# An antibody Fv against a Desulfocapsaceae glutaredoxin family protein

A cysteine opening a Cys-Pro-Arg-Cys motif marked the site on this target, a glutaredoxin family protein from Desulfocapsaceae. All structures and binding changes described here were computed, not measured.

Target sequence: MKITLYKSALCPRCHFARKSLNELLADRDDIELEVVDILTSPARTLRDGVKLIPAIKAGDKKLSGVYLNKNDIAIFLEDAARG

Starting Fv: VH: EVKLHQSGAELVNPGASVKISCKAPGYLFELLSMEWVKQRPGHGLEWIGEIFPSNGETNYNEKFKDKATFTADTSSNTAYMQLSSLTSDDSAVYYCAKIGLGYWGQGTTVTVSS VL: DIELTQSPSSMYASLGERVTITCKASQDIDILLNWFQQKPGKSPKTLIYHADELLDGVPSRFSGSGSGQDYSLIISSLEFEDMGIYYCLQQYGLPYTFGGGTKLELK

Co-folded model of the target and the binder:
Amino acid sequence: MKITLYKSALCPRCHFARKSLNELLADRDDIELEVVDILTSPARTLRDGVKLIPAIKAGDKKLSGVYLNKNDIAIFLEDAARG
Amino acid sequence: EVKLHQSGAELVNPGASVKISCKAPGYLFELLSMEWVKQRPGHGLEWIGEIFPSNGETNYNEKFKDKATFTADTSSNTAYMQLSSLTSDDSAVYYCAKIGLGYWGQGTTVTVSS
Amino acid sequence: DIELTQSPSSMYASLGERVTITCKASQDIDILLNWFQQKPGKSPKTLIYHADELLDGVPSRFSGSGSGQDYSLIISSLEFEDMGIYYCLQQYGLPYTFGGGTKLELK
């Protein structure tokens, strides 16, 4: 399963989301993580429908919010893995 | 070039209110918070707080919660900060910023007459 | 609130000199420390984010280091255009807080 994290380099909440993902994916060989910077890839960010960062996309499913905690990310990853 | 454009300088009476605007490029406006920063001569920089235009959520520095009110208008890609009950201590330069993108407005000078 | 203590508050330095400015946090801030330069009458300009990452377009003579509570901004060889006031900012915990600033003047 491929997931995409949309972020900005200077975004502190993106830093915490990335750390949570790294922890959750540490023993998941079945999940591939791609990282997209919204300033260097604005066309892709807009095409993918991202309107708030940090955001995580898996197929047609997206998770975004002001505060993405580790539990919310874990629930999202489990939901995306079933679909 | 200026990425964030603020409204012009204000000269106001004590006890009045002022509303400062900050316009961002449309594709950037909702992506992260708009933050507000105060600078007085000799006092450095103070983070006032932030608003998330995507949903209207705010975080205020407790020091400013009774002084500043943030709003955002996604149709015009403009954020606002209202400062109320102005005193001489409110005379400062006020910046808007999207610090998570590295963008700062040009600053708005507010002068409260004595 | 997380307090940031910058040192020195002001300094004089000569062209070509190596300059070090420090920022000490009152608690661990997990590298979420940014450095800004501000010239008179201008907005702050981001130099360094996340302790040691140089923003695109910032001269390579600037660098940052640190972790935990102790952070530094380094100018390897001072140039005339580097005069101004330098601020650190933590974005680990709300409210975000700035250091008191360091005024850098030519000797």
């Amino acid at each position: 399963m491929k997931i995409t994290l949309y972020k900005s380099a200077l975004c502190p909440r993106c830093h915490f989301a990335r750390k949570s993902l790294n922890e959750l994916l540490a023993d998941r060989d079945d999940i591939e993580l791609e990282v997209v910077d919204i300033l260097t890839s604005p066309a892709r960010t807009l095409r993918d429908g991202v309107k708030l960062i940090p955001a995580i996309k898996a197929g047609d499913k997206k998770l975004s919010g002001v505060y993405l905690n580790k539990n919310d990310i874990a629930i999202f990853l489990e939901d995306a893995a079933r679909g | 070039e200026v990425k964030l454009h603020q409204s012009g300088a204000e000269l106001v009476n004590p006890g009045a209110s002022v509303k400062i605007s900050c316009k961002a490029p449309g594709y950037l406006f909702e992506l992260l918070s708009m933050e507000w920063v105060k600078q007085r001569p000799g006092h450095g920089l103070e983070w006032i707080g932030e608003i998330f235009p995507s949903n209207g959520e705010t975080n205020y520095n407790e020091k400013f919660k009774d002084k500043a009110t943030f709003t955002a208008d996604t149709s015009s890609n403009t954020a606002y900060m209202q400062l109320s009950s102005l005193t001489s201590d409110d005379s400062a330069v006020y910046y808007c910023a999207k610090i998570g993108l590295g963008y700062w407005g040009q600053g708005t000078t507010v002068t409260v007459s004595s | 609130d997380i307090e940031l203590t910058q040192s020195p508050s002001s300094m004089y330095a000569s062209l070509g000199e190596r300059v070090t400015i420090t920022c000490k946090a009152s608690q661990d801030i997990d590298i979420l420390l940014n450095w800004f330069q501000q010239k008179p009458g201008k907005s702050p300009k981001t130099l360094i984010y996340h302790a040691d990452e140089l923003l695109d377009g910032v001269p390579s003579r600037f660098s940052g280091s640190g972790s935990g509570q102790d952070y530094s901004l380094i100018i390897s060889s001072l140039e005339f255009e580097d005069m101004g006031i330098y601020y650190c900012l933590q974005q680990y915990g709300l409210p975000y807080t700035f250091g008191g600033g360091t005024k850098l003047e030519l000797k």

Residues are numbered sequentially along each chain, rather than by an antibody scheme. Each candidate was made from, and compared with, the incumbent, the best design up to that point.

## 1. Heavy Gly100

Mutating heavy glycine 100 to leucine raised a flag for a large predicted affinity loss. The glycine, in CDR-H3, had hydrogen-bonded through its backbone to target Ser8. The mutant could not be placed reliably, perhaps because a greasy, branched side chain suited this spot near target Arg13 poorly.

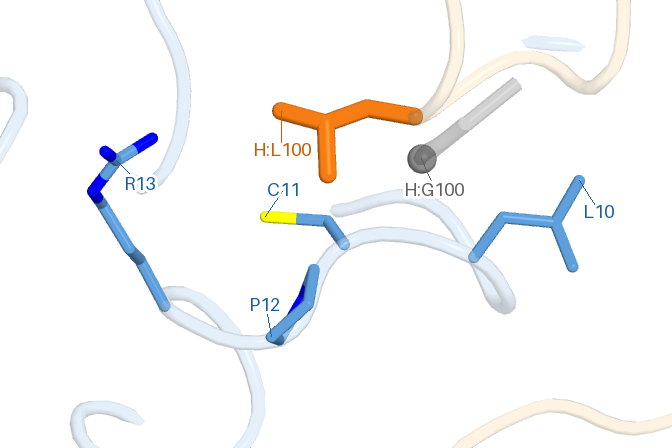
Heavy glycine 100 (gray) to leucine (orange), with target Leu10, Cys11, Pro12 and Arg13 in blue. Here and below, any dashes link polar atoms that lie close in one sampled model; the discussion ignores those that don't recur across predictions.

## 2. Light Leu55

For light leucine 55 to arginine, the predicted affinity class was compromised. The CDR-L2 leucine had rested against target Leu10, which arginine only grazed. A charged side chain was probably a poor substitute in this hydrophobic pairing.

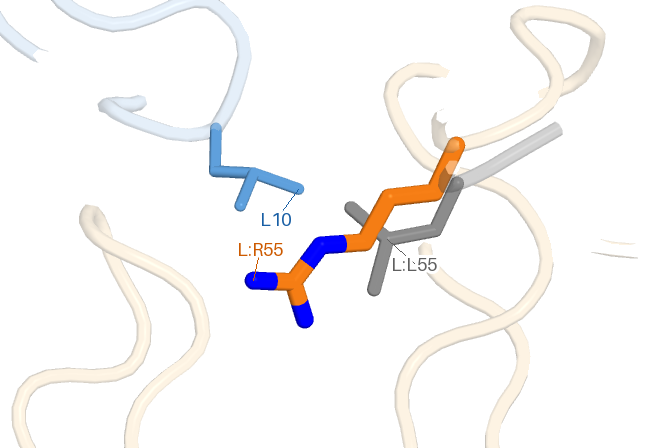
Light leucine 55 to arginine, with target Leu10.

## 3. Heavy Leu31 and Gly102, light His50

The thing to know about combining heavy leucine 31 to methionine, heavy glycine 102 to phenylalanine and light histidine 50 to phenylalanine is that it greatly weakened the modelled interaction. Heavy Leu31 had packed against target Ile38 and Lys51, while the other two lay loosely beside target Leu10. No dependable complex emerged, and no single mutation could be blamed.

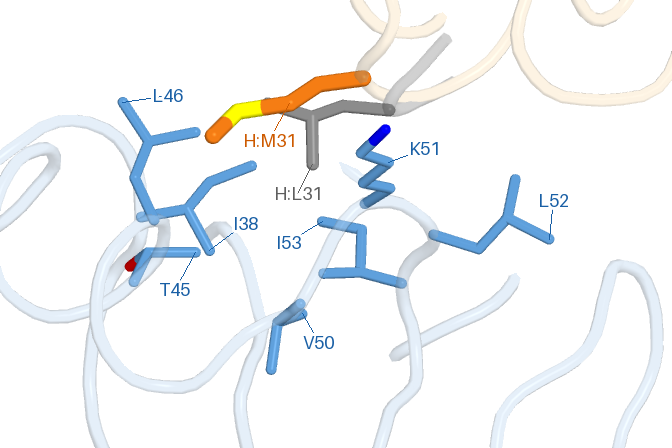
Heavy leucine 31 to methionine, with target residues including Ile38, Lys51 and Ile53.

## 4. Light Asp30

The light aspartate 30 to leucine variant was predicted to bind far more weakly than the incumbent. In CDR-L1, the aspartate had formed a hydrogen bond to target His15 and a salt bridge with target Lys19. Leucine can make neither, which may explain why its binding mode was uncertain.

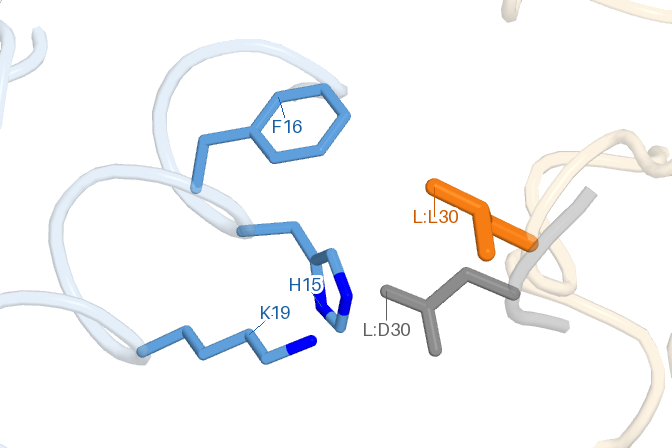
Light aspartate 30 to leucine, with target His15, Phe16 and Lys19.

## 5. Heavy Phe52, light Tyr49 and Gln91

Heavy phenylalanine 52 to leucine, light tyrosine 49 to leucine and light glutamine 91 to tyrosine, taken together against the incumbent, were predicted to bind far more weakly. The original residues had covered target Arg13 and Val66, Ala9 and Leu10, and Pro12, respectively. The candidate had no convincing placement, and the three effects could not be separated.

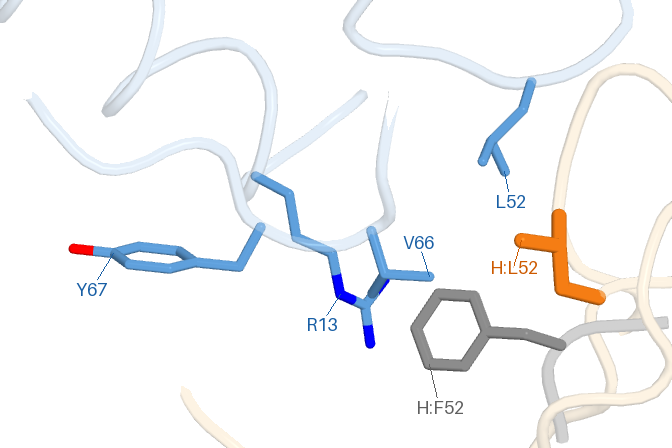
Heavy phenylalanine 52 to leucine, with target Arg13, Leu52, Val66 and Tyr67.

## 6. Heavy Tyr27

Heavy tyrosine 27 to leucine was flagged for a large predicted drop in affinity. The CDR-H1 tyrosine had leaned on Leu46 in a target helix. The mutant's position on the target was unresolved, but leucine may have lacked the reach and broad face of an aromatic ring.

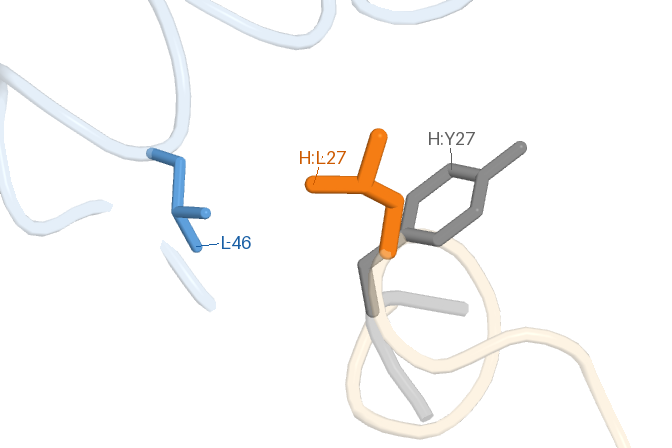
Heavy tyrosine 27 to leucine, with target Leu46.

## 7. Heavy Glu30

With heavy glutamate 30 to asparagine, predicted affinity was classed as greatly improved, and this candidate became the incumbent. Both side chains only brushed target Lys51 and Leu52. Elsewhere, heavy Leu32 lost its packing against target Cys11, as did heavy Ser54 against target Leu52. These contacts did not explain the gain, though the shorter, neutral residue may have let CDR-H1 settle differently.

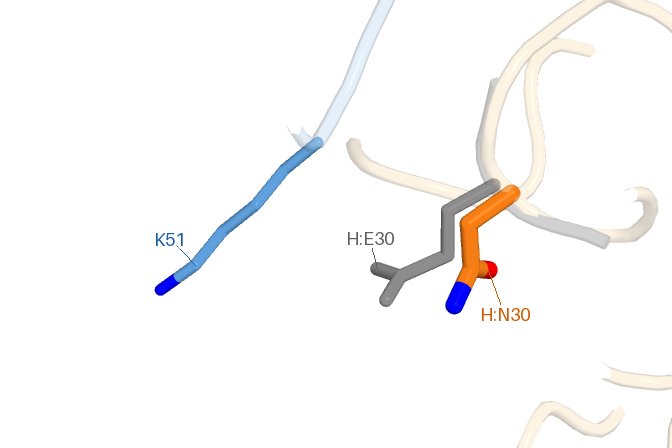
Heavy glutamate 30 to asparagine, with target Lys51.

## 8. Light Tyr92

The main point about light tyrosine 92 to glutamate is that it weakened the predicted interaction. The CDR-L3 tyrosine had lain against target Phe16, whereas glutamate scarcely reached it. Trading a ring for a carboxylate probably cost useful aromatic packing.

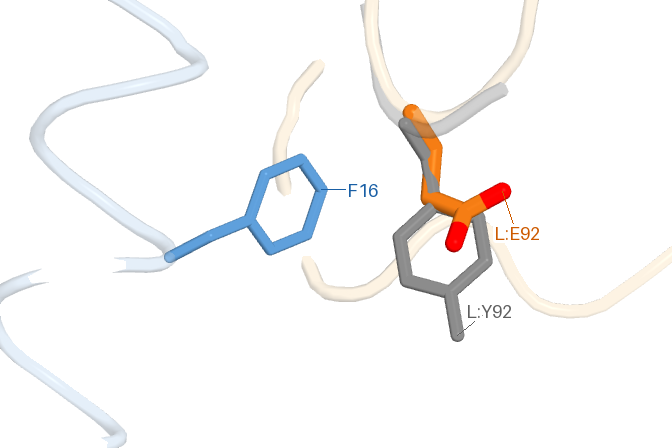
Light tyrosine 92 to glutamate, with target Phe16.

## 9. Heavy Leu31

For the heavy leucine 31 to histidine variant, modelled binding was much weaker than the incumbent's. Leucine now nestled among target Ile38, Val50, Lys51 and Leu52, with a backbone hydrogen bond to target Ile53. Histidine kept that bond and added bonds to the Val50 and Lys51 backbone, but stopped packing against Val50 and Leu52. The polar contacts apparently did not repay the lost hydrophobic fit.

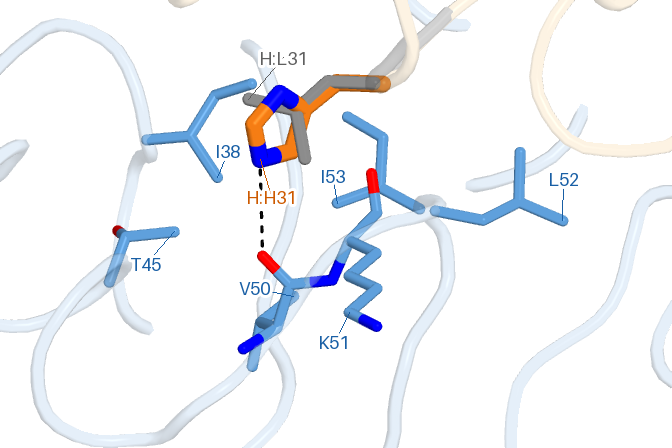
Heavy leucine 31 to histidine, with target residues including Ile38, Val50, Lys51 and Leu52.

## 10. Heavy Leu31

Set against the incumbent, heavy leucine 31 to glutamine was also far weaker in predicted binding. Glutamine hydrogen-bonded to the backbone of target Lys51 and Ile53 but gave up packing against Val50 and Lys51. Heavy Tyr27 also lost its hold on target Ile38, Pro42 and Leu46, although heavy Leu32 and Ser54 regained their earlier contacts. A polar residue here seemed to unsettle its neighbors too.

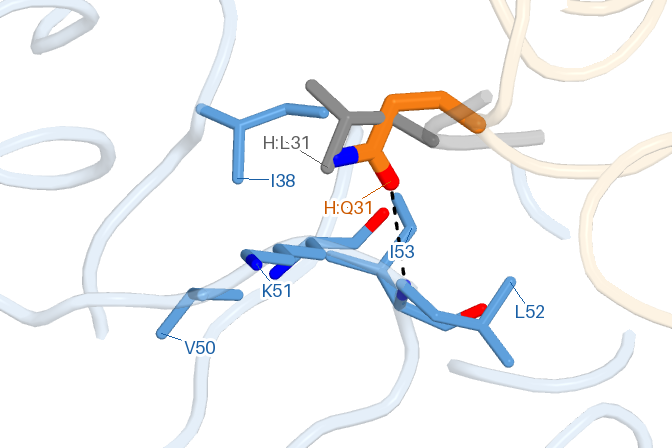
Heavy leucine 31 to glutamine, with target Ile38, Val50, Lys51, Leu52 and Ile53.

## 11. Heavy Ser33

The flag on heavy serine 33 to proline was a predicted affinity gain, and the mutation was carried forward. Either residue made only glancing contact with target Arg13, but heavy Gly100 gained a backbone hydrogen bond with target Leu10. Proline restricts the backbone, so it may have helped indirectly by steadying the loops.

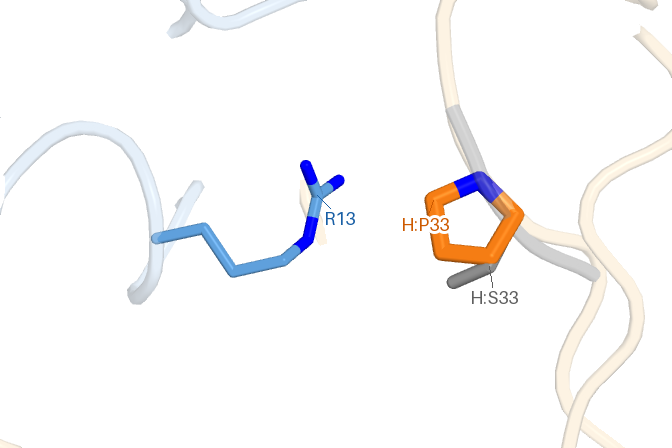
Heavy serine 33 to proline, with target Arg13.

## 12. Heavy Tyr27, Glu57 and Gly100

For heavy tyrosine 27 to histidine, glutamate 57 to tryptophan and glycine 100 to phenylalanine together, the predicted affinity class was severely compromised. Heavy Tyr27 had bonded to the target Ile38 backbone and packed against Pro42, Thr45 and Leu46, while heavy Glu57 only skimmed target Val66. No reliable arrangement was found. Bulk at position 100 was one suspect, as in candidate 1, but was not isolated.

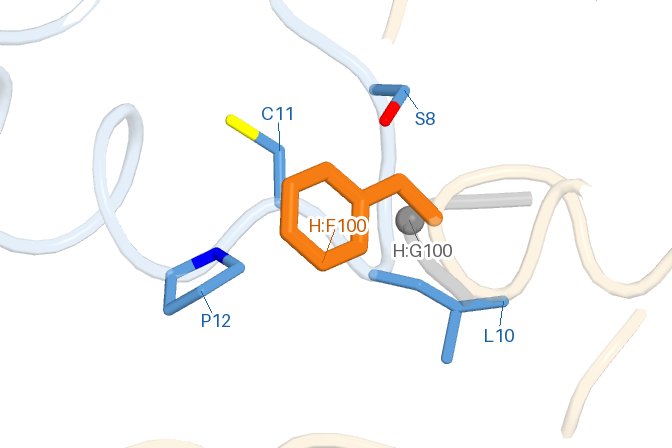
Heavy glycine 100 to phenylalanine, with target Ser8, Leu10, Cys11 and Pro12.

## 13. Light Glu53

What mattered about light glutamate 53 to lysine was that it left the predicted interaction essentially alone. Neither residue at this CDR-L2 position held a lasting contact with the target, which probably made the charge reversal harmless. The incumbent stayed.

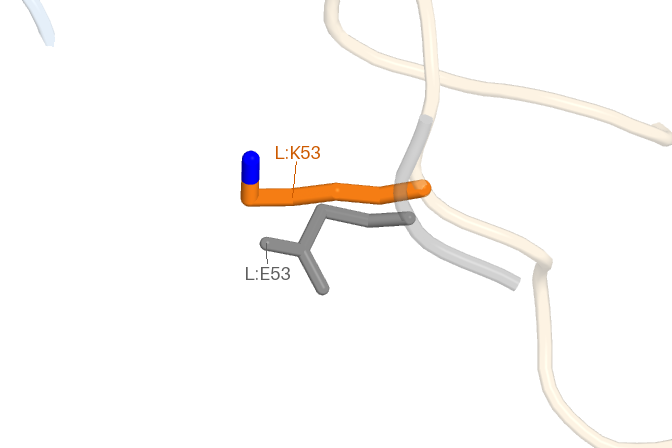
Light glutamate 53 to lysine, with no target residue close enough to draw.

## 14. Heavy Gly100

The heavy glycine 100 to aspartate variant had predicted binding on par with the incumbent's, and was not kept. Aspartate retained the backbone bond to target Ser8, packed against Cys11 and formed a salt bridge with Arg13, but lost the backbone bond with Leu10. That loss, and the cost of stripping water from a charge, may have offset the new contacts.

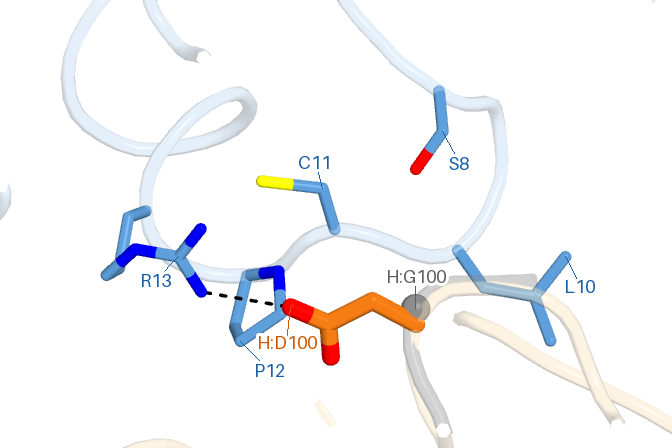
Heavy glycine 100 to aspartate, with target residues including Ser8, Cys11 and Arg13.

## 15. Heavy Leu32 and Gly100, light Leu33

Compared with the incumbent, heavy leucine 32 to threonine, heavy glycine 100 to aspartate and light leucine 33 to valine gave stronger predicted binding, and all three were kept. Threonine packed against target Ile53 as leucine had, and aspartate repeated its contacts from candidate 14. Light position 33 had no stable target contact either way, and heavy Leu31 let go of target Leu52. Since aspartate alone had been neutral, the gain presumably needed one or both of the other mutations, but the contacts did not show why.

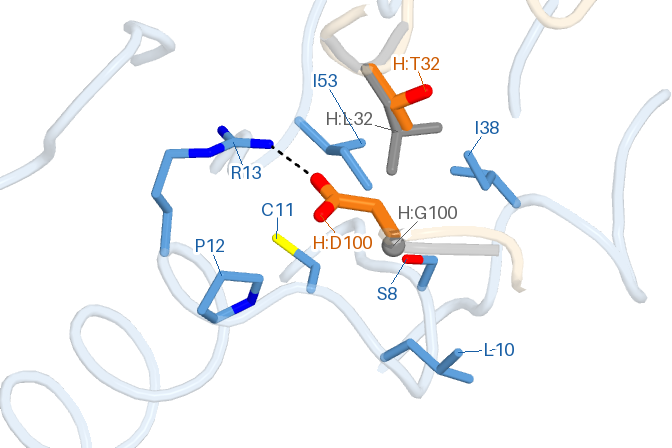
Heavy glycine 100 to aspartate and leucine 32 to threonine, with target residues including Cys11, Arg13 and Ile53.

## 16. Heavy Tyr27

Heavy tyrosine 27 to tryptophan was flagged as making little difference to predicted affinity, so tyrosine stayed. Tryptophan packed against target Leu39 and Pro42, giving up Thr45, Leu46 and the bond to the Ile38 backbone. Heavy Leu28 and light His50 also lost packing, against target Leu39 and Leu10 respectively. A large ring seemed able to serve here in more than one way.

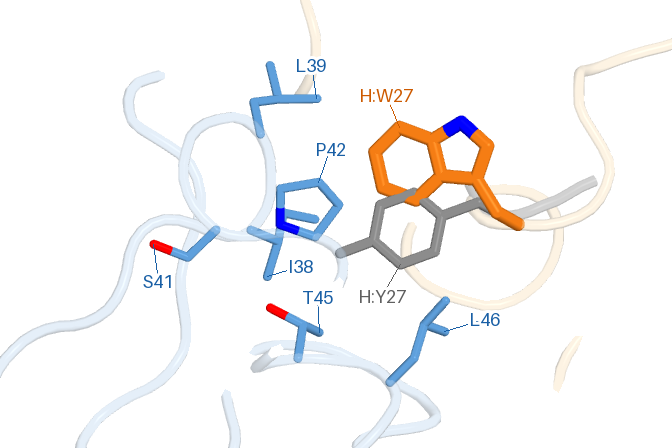
Heavy tyrosine 27 to tryptophan, with target residues including Leu39, Pro42 and Leu46.

## The resulting design

Candidate 15 was the best overall, with a confidently modelled interface and far stronger predicted binding than the starting Fv. It carried heavy Asn30, Thr32, Pro33 and Asp100, and light Val33.

Final Fv: VH: EVKLHQSGAELVNPGASVKISCKAPGYLFNLTPMEWVKQRPGHGLEWIGEIFPSNGETNYNEKFKDKATFTADTSSNTAYMQLSSLTSDDSAVYYCAKIDLGYWGQGTTVTVSS VL: DIELTQSPSSMYASLGERVTITCKASQDIDILVNWFQQKPGKSPKTLIYHADELLDGVPSRFSGSGSGQDYSLIISSLEFEDMGIYYCLQQYGLPYTFGGGTKLELK

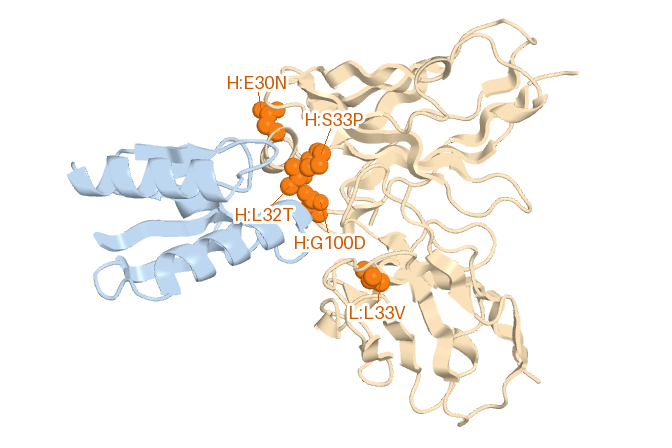
The final complex, with the target in pale blue, the binder in pale orange and side chains that differ from the start as orange spheres.

## What the target wanted

The predictions favored leucine at heavy 31, against target Ile38, Val50 and Lys51, with a large aromatic at heavy 27 near target Pro42. On the light chain, they favored an acid at 30 for target His15 and Lys19, a hydrophobe at 55 for Leu10 and an aromatic at 92 for Phe16. Heavy Phe52 and light Tyr49 and Gln91 also carried packing contacts, but were only mutated together.

Heavy 100 accepted glycine or aspartate, which could pair with target Arg13. The predicted gains from single mutations came from asparagine at heavy 30 and proline at heavy 33, both barely in contact with the target.

The predictions argued against bulky hydrophobes at heavy 100, leucine at heavy 27 or light 30, charges in place of light Leu55 or Tyr92, and polar residues at heavy 31, even when they added hydrogen bonds.